# Fitting a helical minibinder to the Rex repressor

The target site on the redox-sensing transcriptional repressor Rex poses a mixed chemical problem. Leucines, prolines and aromatic rings lie beside asparagines, charged side chains and exposed backbone. A binder has to cover the greasy parts without burying polar groups that then lack a partner.

Target sequence: MATGRTHRPATRSRGIPEATVARLPLYLRALTALSERSVPTVSSEELAAAAGVNSAKLRKDFSYLGSYGTRGVGYDVEYLVYQISRELGLTQDWPVVIVGIGNLGAALANYGGFASRGFRVAALIDADPGLTGKPVAGIPVQHTDDLEKIIKDDRVSIGVIATPAGAAQQVCDRLVAAGVTSILNFAPTVLSVPDGVDVRKVDLSIELQILAFHEQRKSGEETAAGDGGKAAAVTPATTPTRDPTGTYPP

Starting binder: SRRRRIKARMMELDDEQIALPRRIAYLELGYEPGKASPRDKRRLARAVRRFKRAAAEFERLKAQL

This is the structural model for those sequences.
């Protein structure tokens, strides 16, 4: 089977040599510095010097990424930043649906941290026909009757459940049956899922990073353990001290 | 630099946006309909406002990069 090299430069079928992977962060650092100065192209010699490696080695490494530079021009800095970031798992575009568009669902739809962590809000879904067609964060709300179609059409693998407890398991079951493999559950109930489906509850930033890691491994990535932009330590100020009732957990 | 200060502020705003969804979920989804106290309804409204403000400011700063 020779066709795996025609389109996806990451070549998920054969991973990139371990030594090449180990040098990618060095290249990314040098390229990011160039990008910050708005340098559009760089020669292999200049980039190798900035990264502290031999230029022939750099050209070989980039050949594994499918990047060969352009004679007389060099390498496109912005494109290389993108390619290397993707290989390290820093830019995956994982489509997400949010089910339950109350205050929480609407807030999550406006959360900019999805895109910065490789997630794209593909759809907003609610059972209230009064919300159908209403734009939230620039995305029209769709009715829950369309849930399975949405999952299939957009190849959604991640579902966010922001419904009341009474609806959460049914929504989860529908998402899983339609092909969703990762659930971020905000509903105050424990969800039952089949083997092979990940359910996460609690810290949004940490859970997104864990889900991205698992999705990448499901796709066969050998070494894509990116640092996930290392979410800054969440400092919940004084808010968490108002949970004395056990309304969510027993 | 200005670019560096903008990125630092965006990180603070991201931290705030990460922390608020759990509280919003607790205040919104932790009660049967109509059972939330007036105090909890006010707390929910404040948490939602803070999230919206942080999200909007984050996008405004992002557009400057």
């Amino acid at each position: 089977m020779a066709t795996g090299r025609t389109h996806r430069p990451a070549t998920r079928s054969r991973g990139i040599p371990e030594a090449t992977v180990a040098r990618l962060p060095l290249y990314l650092r040098a390229l990011t510095a160039l990008s910050e100065r708005s340098v559009p192209t760089v020669s292999s010699e200049e980039l190798a010097a900035a990264a502290g490696v031999n230029s022939a080695k750099l050209r070989k490494d980039f050949s594994y990424l499918g990047s060969y530079g352009t004679r007389g021009v060099g390498y496109d800095v912005e494109y290389l930043v993108y390619q290397i970031s993707r290989e390290l798992g820093l830019t995956q575009d994982w489509p997400v649906v949010i089910v339950g568009i109350g205050n929480l669902g609407a807030a999550l739809a406006n959360y900019g941290g999805f895109a910065s962590r490789g997630f794209r809000v593909a759809a907003l879904i609610d059972a209230d026909p009064g919300l159908t067609g209403k734009p939230v964060a620039g995305i029209p709300v769709q009715h829950t009757d369309d849930l399975e179609k949405i999952i299939k059409d957009d190849r959604v693998s991640i579902g966010v459940i922001a419904t009341p407890a009474g609806a959460a398991q049914q929504v989860c079951d529908r998402l899983v049956a339609a092909g969703v493999t990762s659930i971020l559950n905000f509903a105050p109930t424990v969800l039952s899922v089949p083997d092979g489906v990940d359910v996460r509850k609690v810290d949004l930033s940490i859970e997104l990073q864990i889900l991205a890691f698992h999705e990448q491994r499901k796709s066969g990535e050998e070494t894509a353990a990116g640092d996930g932009g290392k979410a800054a330590a969440v400092t919940p100020a004084t808010t968490p001290t108002r949970d004395p009732t056990g309304t969510y957990p027993p | 630099s200005r670019r560096r200060r903008i990125k630092a502020r965006m990180m603070e705003l991201d931290d705030e946006q990460i922390a608020l969804p759990r509280r919003i979920a607790y205040l919104e989804l932790g009660y049967e309909p109509g059972k939330a106290s007036p105090r909890d309804k006010r707390r929910l409204a404040r948490a939602v406002r803070r999230f919206k403000r942080a999200a909007a400011e984050f996008e405004r700063l992002k557009a400057q990069l």

The binder has 65 residues in two helices, so residues numbered above 100 belong to the target, and lower numbers belong to the binder unless stated otherwise. All structures and outcomes here come from computational prediction, with no assay behind them. Each variant is built on and compared with the template, meaning the best design so far.

## The second helix and the patch around target Ala107

R3K+R43Q+L44Y changes two arginines that have no lasting contact with Rex, along with Leu44, which grazes Asn103. The result is a large predicted loss, and the starting design remains the template. The variant cannot be placed reliably on the target, so there are no new contacts to interpret. A tyrosine might crowd Asn103, but that is conjecture.

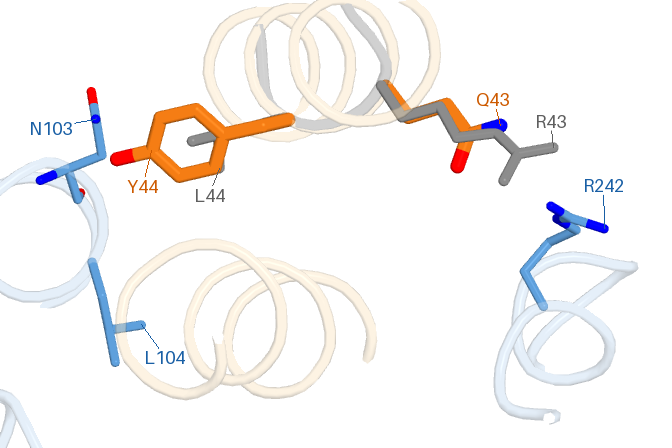
R43Q+L44Y is overlaid on the template's pose near target Asn103, Leu104 and Arg242, with old side chains gray, new ones orange and target residues blue. Dashes in these pictures mark polar contacts in a single prediction; the text follows the consensus of the predictions, so the two can differ.

In D15A+P21L+A55L, the outgoing Asp15 has no regular partner, Pro21 rests against Leu108, and Ala55 just reaches Asn110. This combination brings a large predicted gain and becomes the template. The binder settles differently, with Leu21 spanning Ala107, Leu108 and Tyr111, Leu55 meeting Asn110, and Ala15 still out of contact. Leucine at 21 plausibly covers more nonpolar surface while restoring the helical backbone hydrogen bond that proline cannot donate, although its contribution is not isolated.

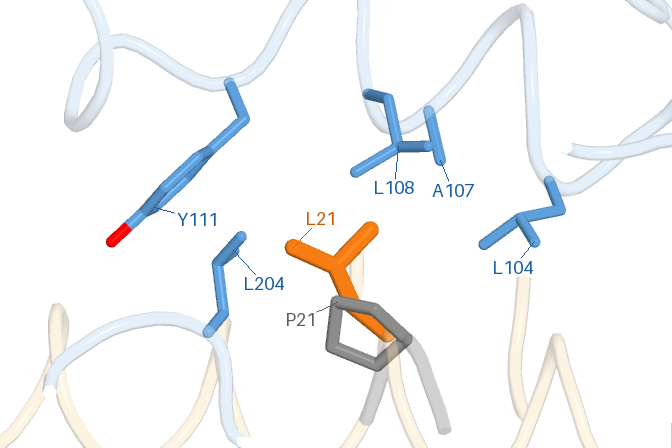
P21L is shown among target Leu104, Ala107, Leu108, Tyr111 and Leu204, with the old binder overlaid on the new pose.

## The first helix, from target Tyr111 to Pro188

L21M+L29W+L55I replaces both new leucines and also Leu29, which now nestles among Ala162, Thr163, Phe186 and Pro188. A large predicted loss follows. Met21 and Ile55 keep their predecessors' partners, while Trp29 trades Phe186 for Pro164. The binder moves, and Glu28 loses its hydrogen bond to the Asn103 side chain. The bulky indole may be displacing this end of the helix.

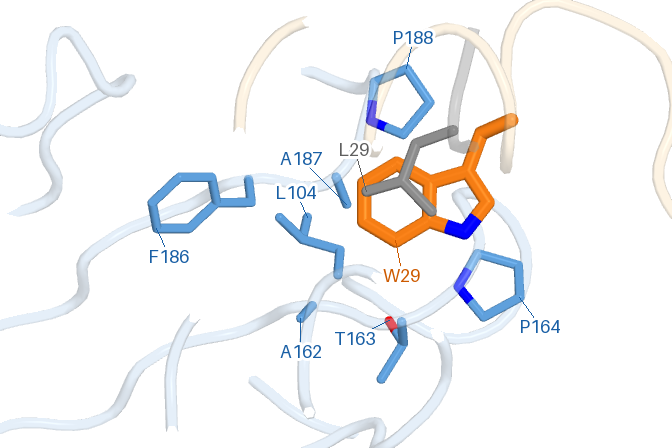
L29W is shown beside target Ala162, Thr163, Pro164, Phe186 and Pro188.

R22Y+L29Q+L55F alters Arg22, which lies against Val202, Asp203 and Pro249, together with Leu29 in its hollow and Leu55 at Asn110. The predicted loss is large. Tyr22 spreads across Phe186, Val202, Leu204 and Glu207, and Phe55 stays at Asn110, but Gln29 retains only Pro188. A polar amide is probably a poor substitute for leucine in these largely nonpolar surroundings, and the new aromatic contacts do not rescue the design.

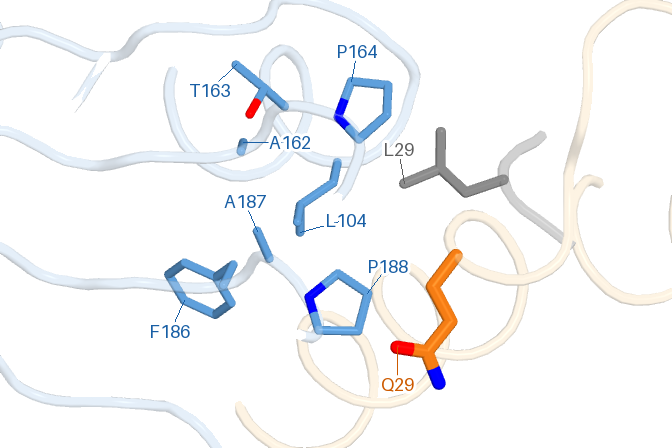
L29Q is shown near target Leu104, Ala162, Thr163, Phe186 and Pro188.

D14G+R22I+L29F revisits Arg22 and Leu29 and also replaces Asp14, which hydrogen-bonds to Tyr111 and forms a salt bridge with Arg117. The variant suffers a large predicted loss. Neither Gly14 nor Ile22 holds on to the target, while Phe29 picks up Leu104 and Pro164 but leaves Phe186. Losing the aspartate's polar links is a likely cost, as is placing flexible glycine within a helix.

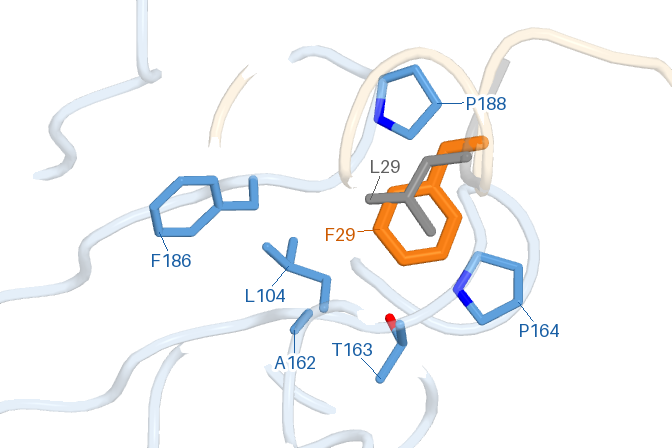
L29F is shown with target Leu104, Ala162, Thr163, Pro164, Phe186 and Pro188.

With A15D+Q17M+R22L, the residues replaced are the uninvolved Ala15, Gln17 against Tyr111, and Arg22 beside Val202, Asp203 and Pro249. The prediction is essentially unchanged, and the template is kept. Asp15 finds no partner, Met17 stays on Tyr111, and Leu22 meets Val202, Leu204 and Glu207. Unless opposing effects cancel, position 15 matters little and position 22 does not need a positive charge.

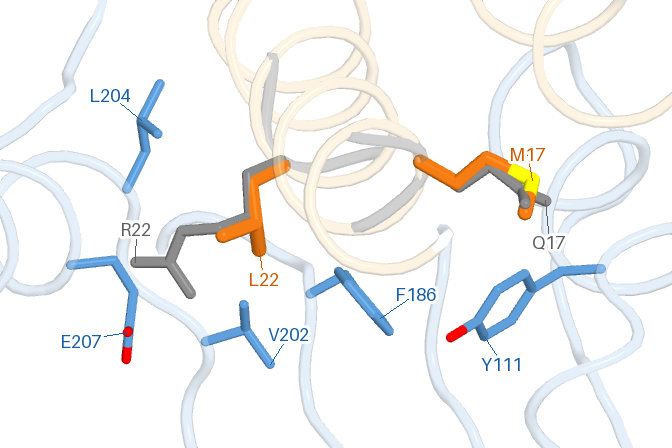
R22L and Q17M are shown with target Tyr111, Phe186, Val202, Leu204 and Glu207.

R22F+L29H+L44T puts rings in place of Arg22, near Val202, and Leu29, near Phe186, and shortens Leu44 at the edge of Asn103. Here the predicted loss is large. Phe22 lies on Val202 and Leu204, and Thr44 engages Asn103, but His29 keeps only Pro188. As with glutamine, a more polar side chain seems unable to occupy the hollow as leucine does.

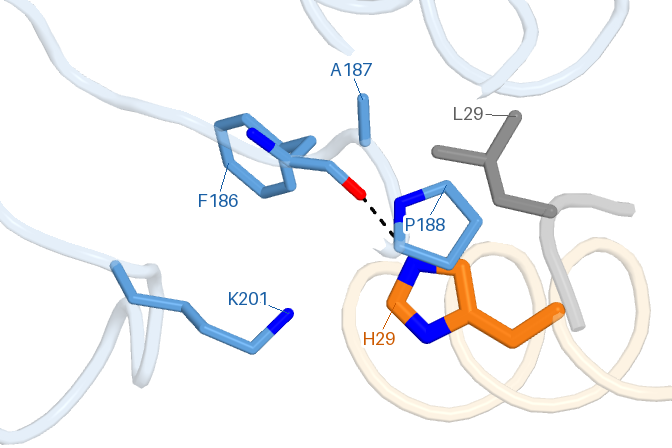
L29H is shown beside target Phe186, Ala187, Pro188 and Lys201.

## Target Asn110, Tyr111 and the binder's loop

Q17M+S37P+L55A changes Gln17 at Tyr111, Ser37 in the connecting loop away from the target, and Leu55 at Asn110. It earns a clear predicted gain, and all three substitutions enter the template. Met17 remains against Tyr111, Pro37 stays off the interface, and Ala55 only brushes Asn110. In the adjusted pose, Leu29 reaches Leu104 and Phe58 meets Gly112. Proline may stiffen the loop, and alanine may let the second helix sit differently. Q17M already appeared in a neutral variant, so it is not an obvious sole cause.

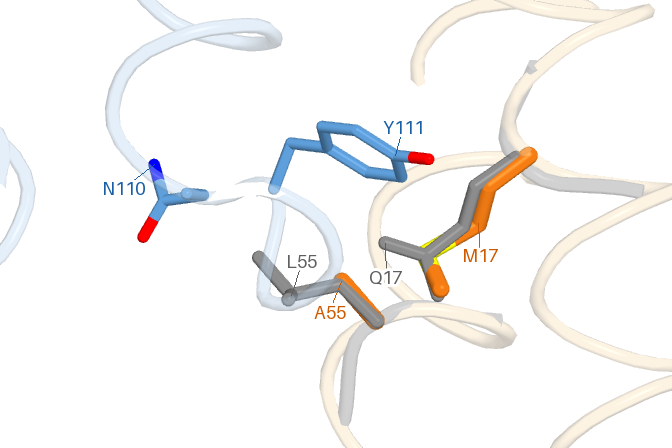
Q17M and L55A are shown next to target Asn110 and Tyr111.

R4S+D14F+L21Y replaces Arg4, which skims the target's Glu36 and Arg37, Asp14 with its bonds to Tyr111 and Arg117, and Leu21 on the Ala107 patch. The outcome is a large predicted loss, and no dependable binding arrangement emerges. Phenylalanine cannot reproduce the aspartate's polar bonds, and tyrosine may be too big for position 21, but no contacts are available to check either idea.

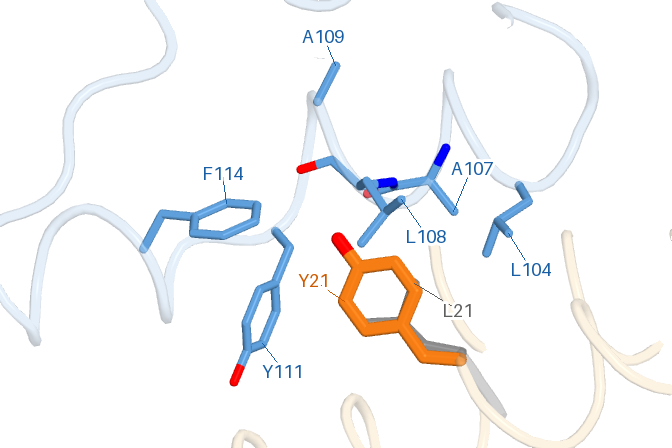
L21Y is overlaid on the template's pose near target Leu104, Ala107, Leu108, Tyr111 and Phe114.

## Around target Asn103, Leu104 and Phe186

L21F+Y26F+E28Q changes Leu21 on its nonpolar patch, the unengaged Tyr26, and Glu28, which hydrogen-bonds to the backbone of Asn103 and Leu104 and to the Asn103 side chain. Together they cause a large predicted loss. Phe21 adds Leu104 to its partners, and Phe26 remains free. Gln28 keeps the backbone bonds but drops the side-chain bond. These target residues begin a helix, where exposed backbone NH groups tend to favor a negative charge, so a neutral amide may be an incomplete replacement.

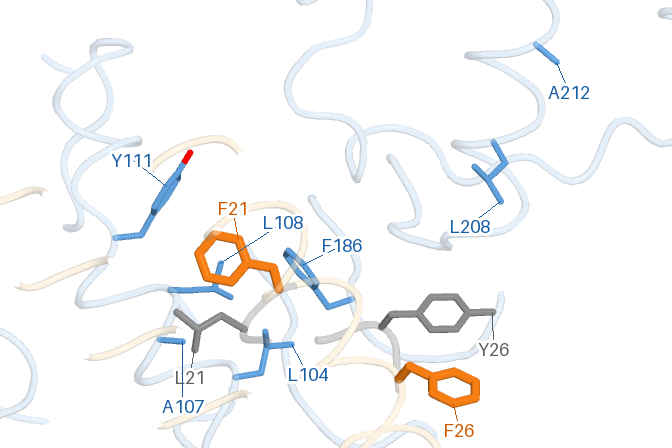
L21F and Y26F are shown with target Leu104, Ala107, Leu108, Tyr111 and Phe186.

L29V+A55G+K62L shortens Leu29, now surrounded by Leu104, Ala162, Phe186 and Pro188, and replaces Ala55 and Lys62, which lightly touch Asn110 and Ala115 respectively. This variant shows a large predicted loss. Val29 reaches only Thr163 and Pro188, Gly55 and Leu62 make no lasting contact, and Phe58 leaves Gly112. Valine probably underfills the hollow, while glycine may loosen the second helix.

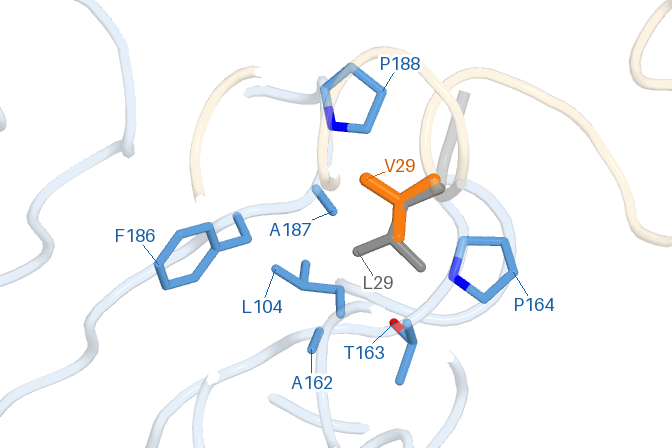
L29V is shown among target Leu104, Ala162, Thr163, Phe186 and Pro188.

Y26W+L29V+F51I pairs the same shortening of Leu29 with changes to the free Tyr26 and to Phe51, whose ring covers Ala107, Asn110 and Tyr111. A clear predicted loss results. Trp26 finds Pro240 and Pro249 near the target's C terminus, but Val29 keeps only Leu104 and Pro188, and Ile51 only Ala107. Both smaller side chains remain hydrophobic, which suggests that reach and shape matter as well.

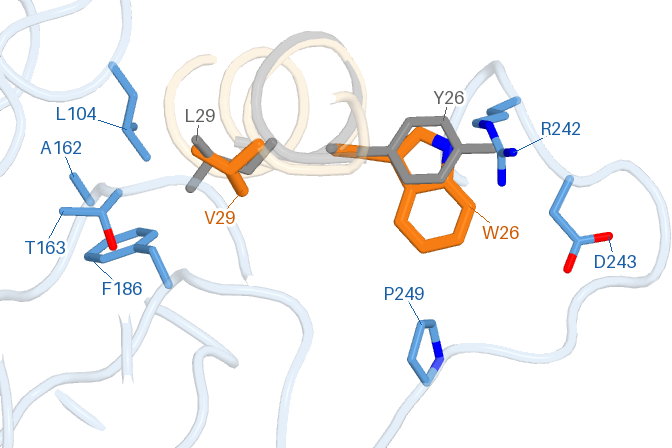
L29V and Y26W are shown with target Leu104, Ala162, Phe186, Arg242 and Pro249.

K7R+L29N+F51E swaps Lys7, which has no regular partner in this template, and puts polar groups in place of Leu29 near Phe186 and Phe51 near Tyr111. The predicted loss is clear. Arg7 stays unengaged, Asn29 retains only Pro188, and Glu51 scarcely reaches Ala107. The likely cost is reduced nonpolar coverage by both helices.

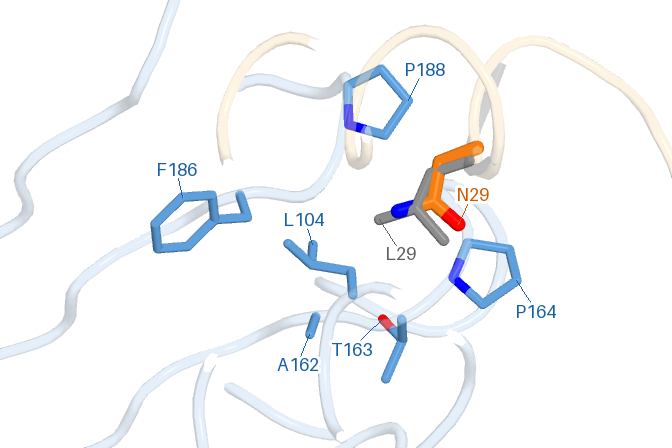
L29N is shown near target Leu104, Ala162, Thr163, Phe186 and Pro188.

In M11P+A25V+F58G, the outgoing Met11 grazes the target's Glu36, Ala25 sits against Leu104, and Phe58 lies over Gly112. The variant incurs a large predicted loss. Val25 adds Phe186, but Pro11 and Gly58 are out of contact and Leu29 slips away from Ala162. Proline and glycine both tend to destabilize helices, so the damage may lie in the binder's fold as much as at the interface.

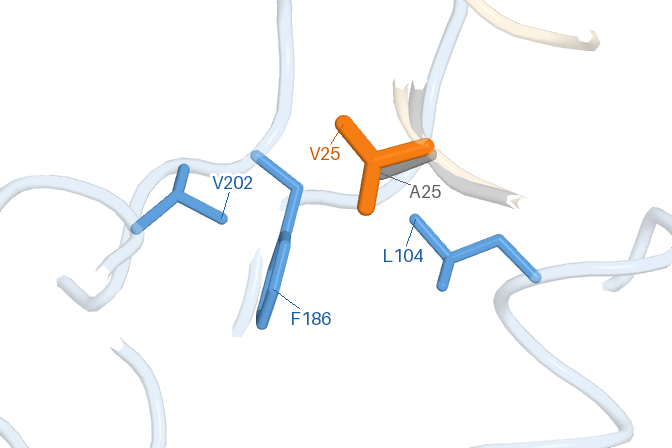
A25V is shown beside target Leu104, Phe186 and Val202.

R22K+E28L+L29F changes Arg22, now resting on Leu204, the hydrogen-bonding Glu28, and Leu29 in the adjacent hollow. A large predicted loss results, with no trustworthy placement of the binder. Leucine cannot accept hydrogen bonds through its side chain, so it would presumably leave the backbone at Asn103 and Leu104 unsatisfied. Phe29 may add to the problem.

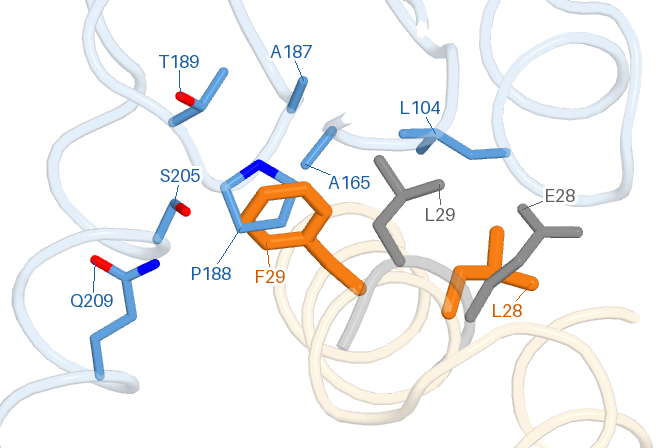
L29F and E28L are overlaid on the template's pose near target Leu104, Ala165, Ala187 and Pro188.

## Target Leu204 and its neighbors across the interface

R22L+A25M+Y26M replaces Arg22 at Leu204, Ala25 at Leu104 and the uncommitted Tyr26. The prediction holds level, so these substitutions are not carried forward. Leu22 and Met26 both meet Leu204, and Met25 extends from Leu104 to Phe186 and Val202. Lys7 forms a salt bridge with the target's Glu36, while Leu29 loses Ala162. This region evidently has room for flexible side chains, but the added contacts bring no net predicted benefit.

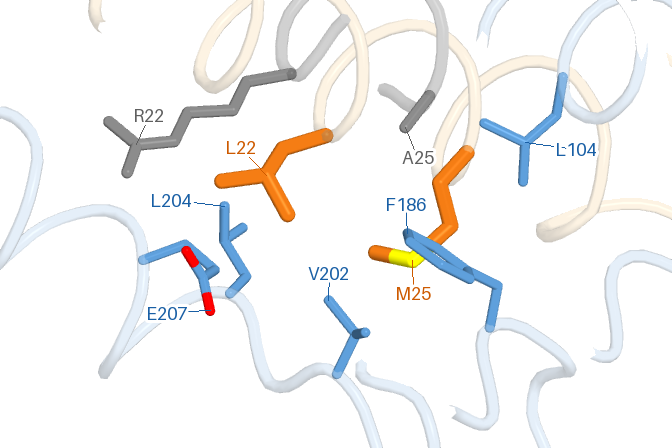
R22L and A25M are shown with target Leu104, Phe186, Val202, Leu204 and Glu207.

E28R+F51H+A55Q reverses the charge of Glu28, bonded to Asn103 and Leu104, and makes Phe51 on the Tyr111 patch and Ala55 near Asn110 more polar. The predicted loss is large, and the variant has no reliable position on Rex. Arginine would present hydrogen-bond donors to backbone groups that need an acceptor, a plausible mismatch, though the other substitutions may share responsibility.

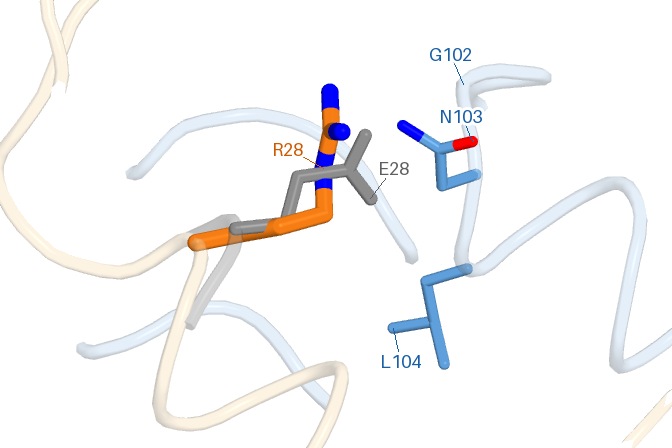
E28R is overlaid on the template's pose beside target Gly102, Asn103 and Leu104.

L21F+R22I+A55W changes Leu21 across Ala107, Leu108 and Tyr111, Arg22 at Leu204, and Ala55 at the fringe of Asn110. It gives a clear predicted loss. Phe21 again adds Leu104, Ile22 moves to Val202, Trp55 meets Asn110, and Leu29 forms a backbone hydrogen bond with Ala165. However, Ala25 and Leu29 both leave Leu104, and Phe58 leaves Gly112. The large rings may lever the helices out of their earlier fit.

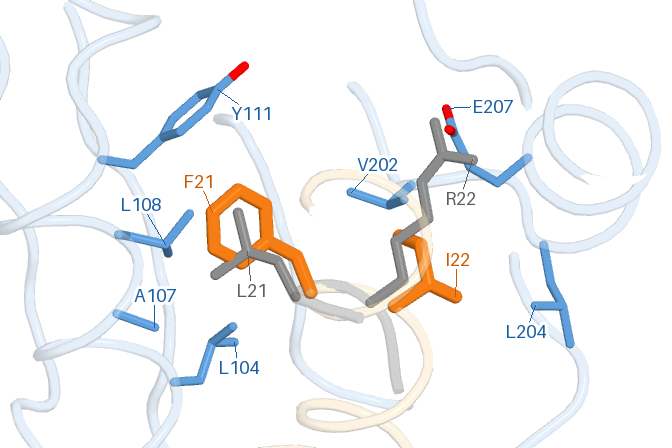
L21F and R22I are shown with target Leu104, Ala107, Leu108, Tyr111, Val202 and Leu204.

## The whole interface

The best design is the template produced by Q17M+S37P+L55A. Relative to the start it carries D15A+Q17M+P21L+S37P, with position 55 back at alanine. It represents a large predicted gain, and its interface is modelled with confidence.

Final binder: SRRRRIKARMMELDAEMIALLRRIAYLELGYEPGKAPPRDKRRLARAVRRFKRAAAEFERLKAQL

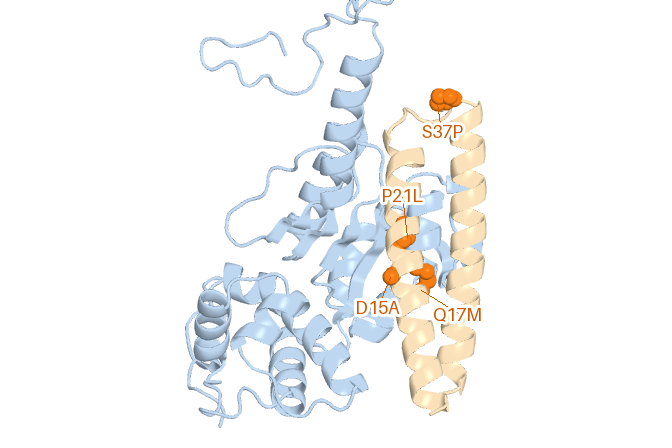
The final complex is shown with the target pale blue, the binder pale orange, and side chains that differ from the start as orange spheres.

Because substitutions always come in groups, the preferences at single positions are inferences. The predictions favor leucine at binder position 21, against Ala107, Leu108 and Tyr111, and at 29, among Leu104, Ala162, Phe186 and Pro188. Every variant that replaces Leu29 shows a predicted loss, whether the newcomer is larger, smaller or more polar. They also favor Phe51 over Ala107, Asn110 and Tyr111, and two acidic anchors: Glu28 at Asn103 and Leu104, and Asp14 at Tyr111 and Arg117.

Supporting contacts come from Met17 and Ile18 at Tyr111, Ile24, Leu44 and Val48 around Asn103, and Phe58 at Gly112. Alanine suffices at 55, and positions 15, 22, 25 and 26 accept some variation. The predictions argue against aromatic rings at 21 and 29, polar groups at 29 and 51, removing either acid, and adding glycine or proline within the helices. On this surface they favor well-fitted hydrophobic side chains and satisfied polar groups over simply adding contacts.